Scientist: What is the most distinctive residue at this site?

Colleague: A glutamate on one of the target's helices, with a loop of the nanobody binder wrapped around it. The target is a TIGR02647 family protein from Spongiibacter. Every structure and binding outcome here is a computed prediction, with nothing measured.

Scientist: Here is the target: MRMSDSILQEIRVLSQFNPASGLEGIKVHHDADPALIAATERLFSKGIISRIDGGYLTDAGIELMRHLDSLTTVLGTHMESASLH

And the starting nanobody, numbered sequentially along the chain: QVQLQESGGGLVQAGGSLRLSCAASGRTDSIRAMGWFRQAPGKEREFVATIFKFSGITYYTDSVKGRFTISRDNAKNTVYLQMNSLKPDDTAVYYCAAAHDFRGGVDDPDEWDYWGQGTQVTVSS

How do they meet?

Colleague: The binder's CDR2 covers the target's helical stretch from P34 to S45, including that glutamate, E41. CDR1 and CDR3 reach target loops around V28 and R51 to D53. Each variant is compared with the template, the best design so far.

Scientist: What does I57N do in the binder's CDR2?

Colleague: It comes out behind in the prediction. Isoleucine packs against the target's R42 and S45, while the asparagine variant finds no reliable pose. The shorter, polar side chain probably covers that surface poorly.

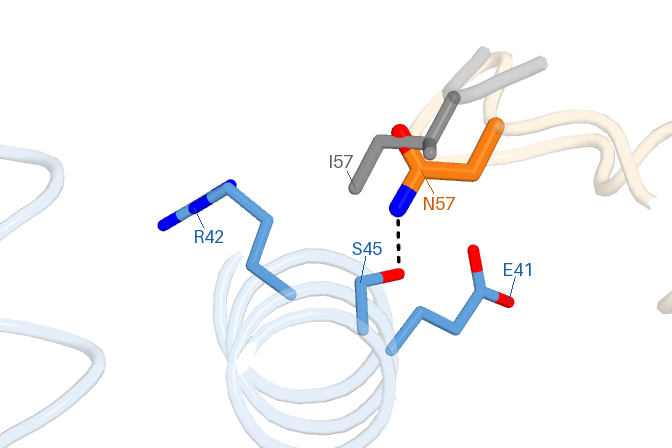
I57N near the target's E41, R42 and S45, with the old side chain gray, the new one orange and target residues blue. Dashes in these pictures mark polar contacts in a single prediction; the text goes by what most predictions agree on, which may be fewer bonds.

Scientist: And F54Y, in the same loop?

Colleague: That is predicted to boost binding, and becomes the template. Both rings lie against the target's P34, I37, A38 and E41, with a backbone hydrogen bond to E41. Elsewhere, the binder's D101 gains packing against the target's R51. The added hydroxyl has no evident partner, so the contacts don't fully explain the gain.

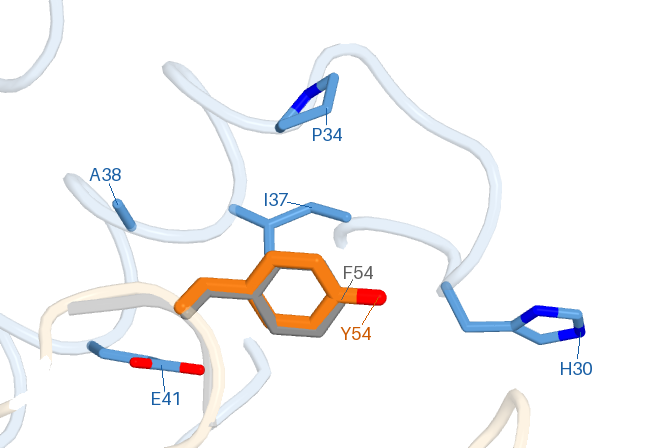
F54Y beside the target's P34, I37, A38 and E41.

Scientist: What about Y54N?

Colleague: It is predicted to destabilize the complex severely. The ring's packing along the helix gives way to no dependable pose at all. Asparagine is likely too small and polar for this largely nonpolar patch.

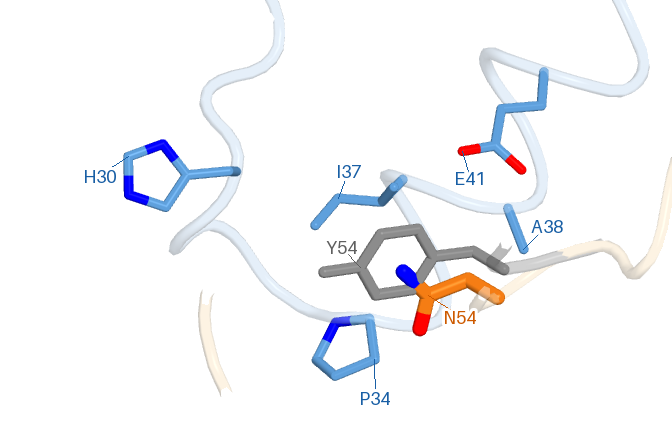
Y54N beside the target's P34, I37, A38 and E41.

Scientist: How does G56L fare, also in CDR2?

Colleague: It is predicted to be neutral. Glycine and leucine both only graze the target's E41, so the extra bulk seems to find nothing to cover.

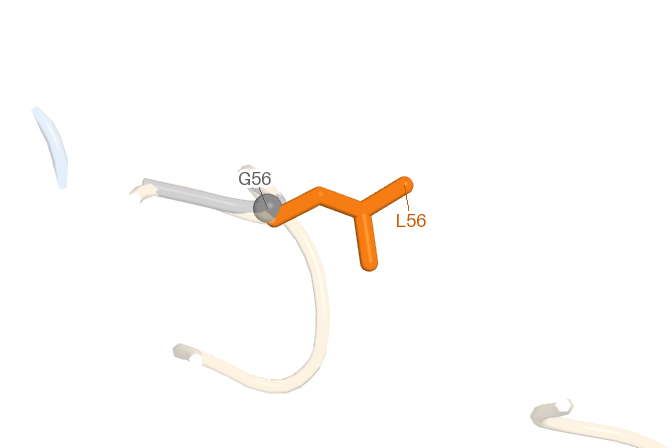
G56L, with no target residue near enough to draw.

Scientist: In CDR3, what happens with F102I?

Colleague: The variant comes out ahead in the prediction and is the new template. Isoleucine keeps phenylalanine's packing on the target's F44 and I52, and adds a hydrogen bond between its backbone and that of I52. Losing the ring may let the two main chains draw closer.

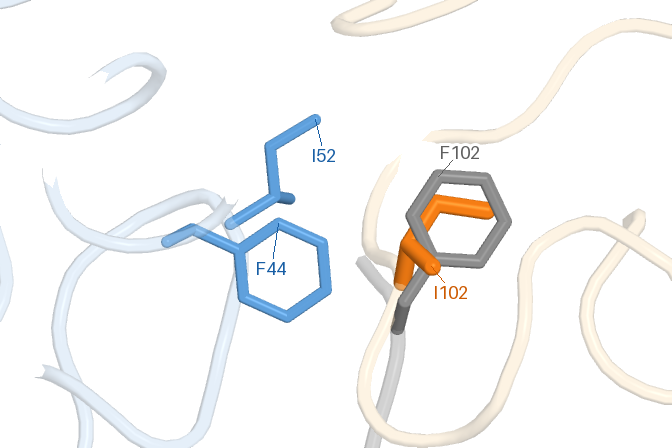
F102I with the target's F44 and I52.

Scientist: And S30A in CDR1?

Colleague: The prediction is about level, so serine stays. Either residue rests against the target's H30, which suggests the hydroxyl adds little.

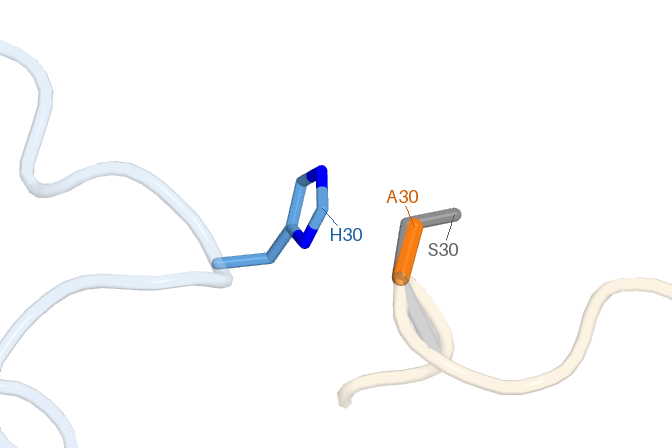
S30A next to the target's H30.

Scientist: What does Y54L give?

Colleague: It falls far behind in the prediction. Leucine retains the backbone hydrogen bond to the target's E41 and covers P34, I37 and A38, but no longer packs on E41. Hydrophobicity alone seems insufficient without a ring's reach and flat face.

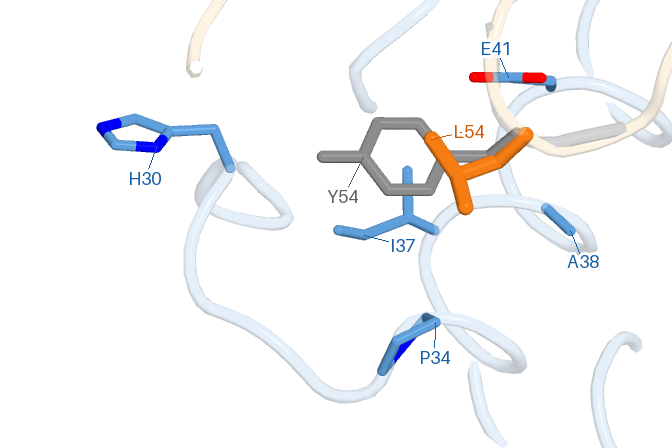
Y54L beside the target's P34, I37, A38 and E41.

Scientist: And Y54W?

Colleague: It is predicted to be neutral, so the template keeps tyrosine. Tryptophan reproduces the packing on the target's helix, E41 included, and the backbone hydrogen bond. That fits a preference for aromatics, with no reward for further size.

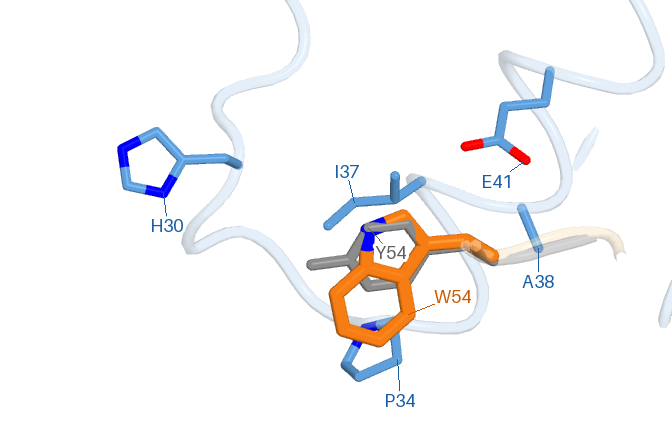
Y54W beside the target's P34, I37, A38 and E41.

Scientist: What about Y54P?

Colleague: That is predicted to be strongly deleterious, and no trustworthy pose emerges. Proline lacks both the aromatic face and a backbone NH, so it may lose the packing and disturb the loop's hydrogen bonding to the target's E41.

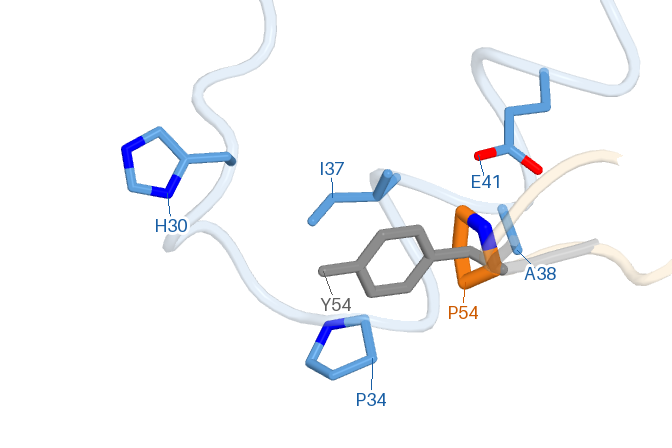
Y54P laid onto the earlier design's pose, near the target's P34, I37, A38 and E41.

Scientist: Back in CDR3, how does D101S do?

Colleague: It is predicted to stabilize the complex, and joins F54Y and F102I in the template. Aspartate forms a salt bridge with the target's R51 but sits close to the target's D53, another negative charge. Serine hydrogen-bonds to both. Relieving the repulsion while keeping polar contacts apparently outweighs losing the salt bridge.

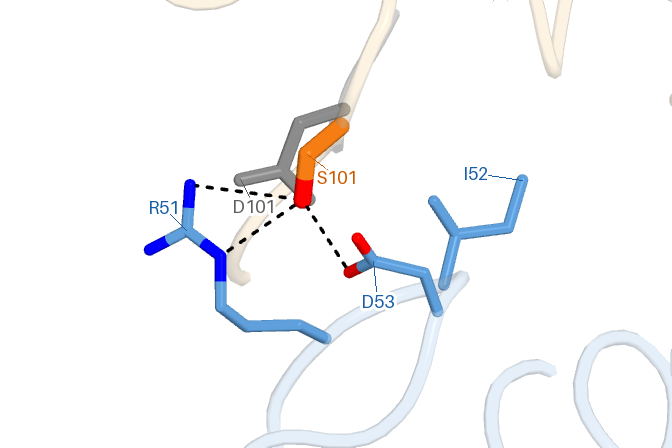
D101S with the target's R51, I52 and D53.

Scientist: And D29S in CDR1?

Colleague: Predicted binding is essentially unchanged, and aspartate stays. It packs on the target's H30, which serine only brushes, so that contact probably contributes little.

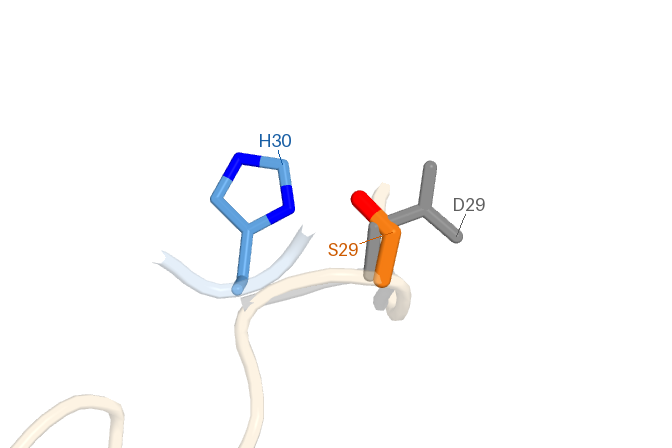
D29S next to the target's H30.

Scientist: What about D107S in CDR3?

Colleague: It is predicted to be neutral. Neither residue makes lasting contact with the target, so this charge has no obvious role at the interface.

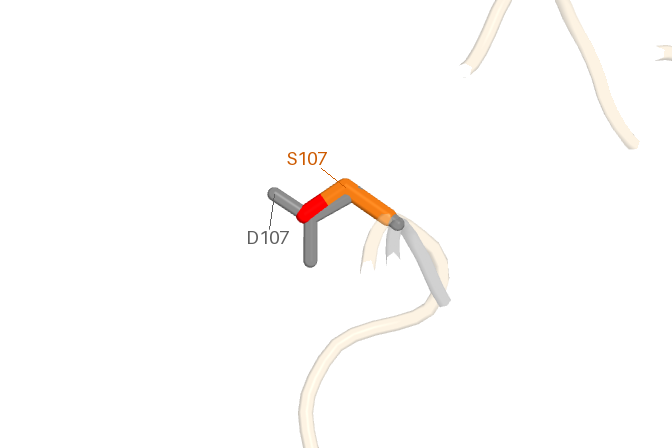
D107S, with no target residue within drawing range.

Scientist: Does A33V in CDR1 change anything?

Colleague: It comes out even in the prediction. Alanine just skims the target's I52, and the larger valine gains no real packing.

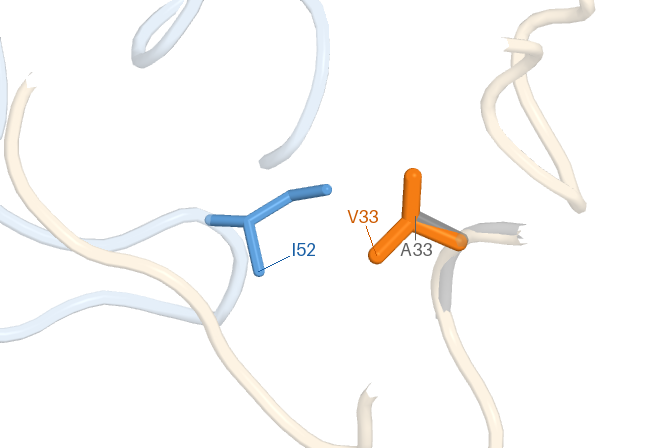
A33V near the target's I52.

Scientist: And D110S in CDR3?

Colleague: The predicted effect is negligible, and the template stands. Neither aspartate nor serine engages the target consistently here. Unlike position 101, there seems to be no local repulsion to relieve.

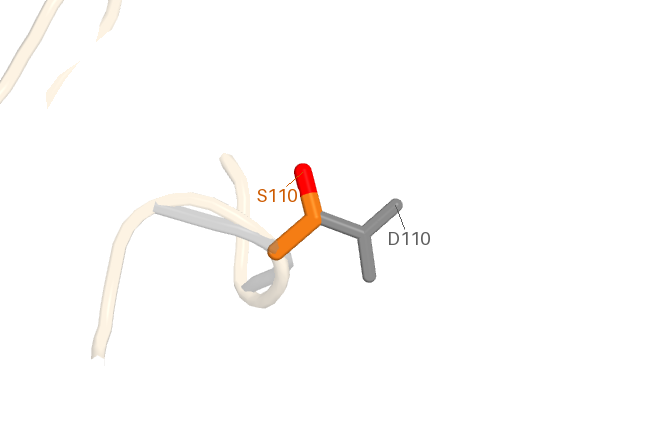
D110S, with no target residue close enough to show.

Scientist: What does I102M do?

Colleague: It ties in the prediction, so isoleucine remains. In the current template, isoleucine packs on the target's F44 and pairs its backbone with the target's I52. Methionine does both and also packs on I52, to no evident benefit. The backbone bond, which phenylalanine lacks, may be what counts.

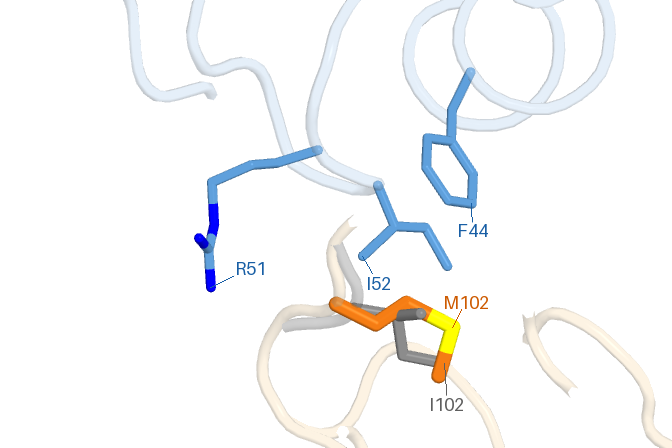
I102M with the target's F44, R51 and I52.

Scientist: How about R32Y in CDR1?

Colleague: It is predicted to diminish binding sharply. Arginine hydrogen-bonds to the backbone of the target's V28 and packs on its H30, I52 and D53. Tyrosine keeps all that, adding a hydrogen bond to H30 and packing on I37, so the contacts don't explain the loss. Arginine's positive charge near the target's D53, or its flexibility, might matter.

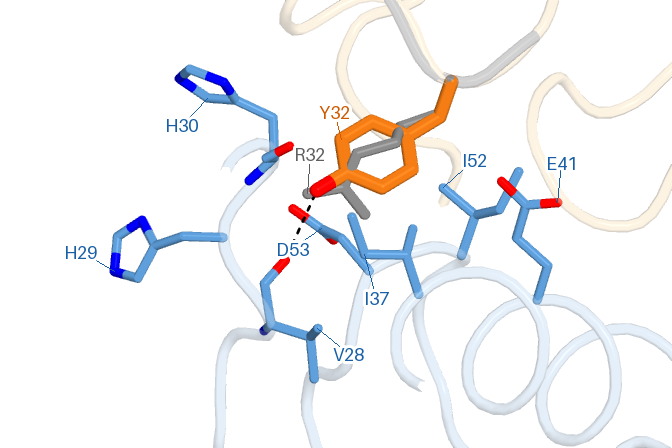
R32Y among the target's V28, H30, I37, I52 and D53.

Scientist: And F52S in the binder's CDR2?

Colleague: That comes out far behind in the prediction. The phenylalanine packs against the target's E41, F44 and I52, linking helix and loop, whereas serine yields no convincing pose. Removing the ring probably leaves a gap in the middle of the interface.

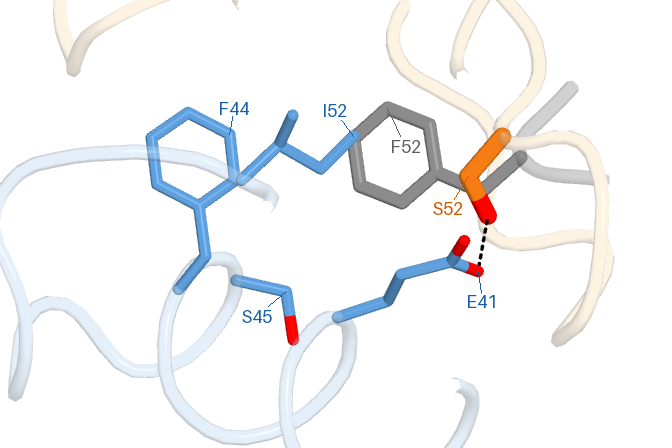
F52S with the target's E41, F44, S45 and I52.

Scientist: What about its neighbor, K53N?

Colleague: It is predicted to be neutral, and lysine is retained. Both side chains hardly reach the target's E41, so the opposite charges apparently gain little from each other.

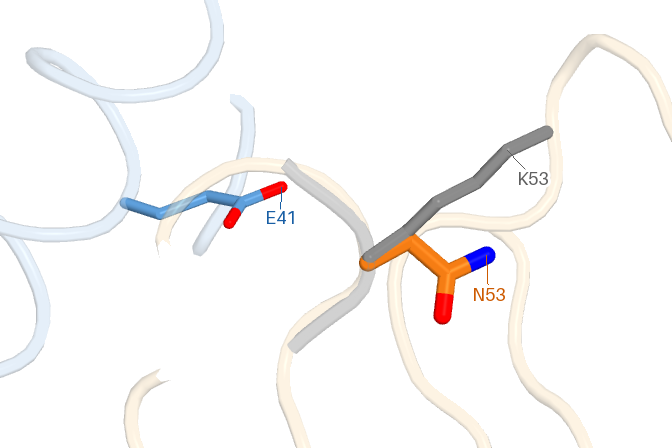
K53N near the target's E41.

Scientist: And F52H?

Colleague: It is predicted to destabilize the complex greatly, with no well-defined pose. Histidine has a ring, but a smaller, more polar one. Together with serine, it suggests that the target's F44 and I52 need a large nonpolar partner.

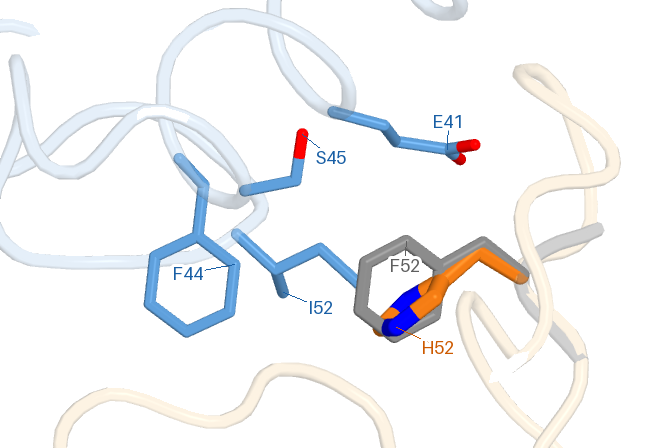
F52H laid onto the earlier design's pose, near the target's E41, F44, S45 and I52.

Scientist: Which design is best overall?

Colleague: The one carrying F54Y, D101S and F102I. It comes out far ahead of the start in the prediction, though confidence in its modelled interface is only moderate.

Its sequence is: QVQLQESGGGLVQAGGSLRLSCAASGRTDSIRAMGWFRQAPGKEREFVATIFKYSGITYYTDSVKGRFTISRDNAKNTVYLQMNSLKPDDTAVYYCAAAHSIRGGVDDPDEWDYWGQGTQVTVSS

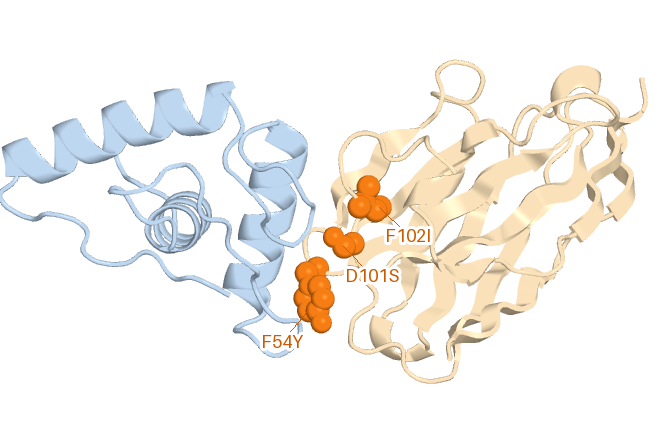
The final complex, with the target pale blue, the binder pale orange and side chains that differ from the start as orange spheres.

Scientist: So what does this target want from a binder?

Colleague: In CDR2, the predictions favor phenylalanine at 52 against the target's F44 and I52, tyrosine or tryptophan at 54 along the helix, and isoleucine over asparagine at 57. The binder's S55 also hydrogen-bonds to E41, though no variant tests it.

In CDR3, they favor a small, uncharged hydrogen-bonding residue at 101, between the target's R51 and D53, and isoleucine or methionine at 102, with backbone pairing to the target's I52. In CDR1, they favor keeping arginine at 32. The changes at binder positions 29, 30, 33, 53, 56, 107 and 110 make little predicted difference.

They argue against small or polar replacements at 52, non-aromatic residues at 54, a negative charge beside the target's D53, and tyrosine at 32, despite its extra contacts.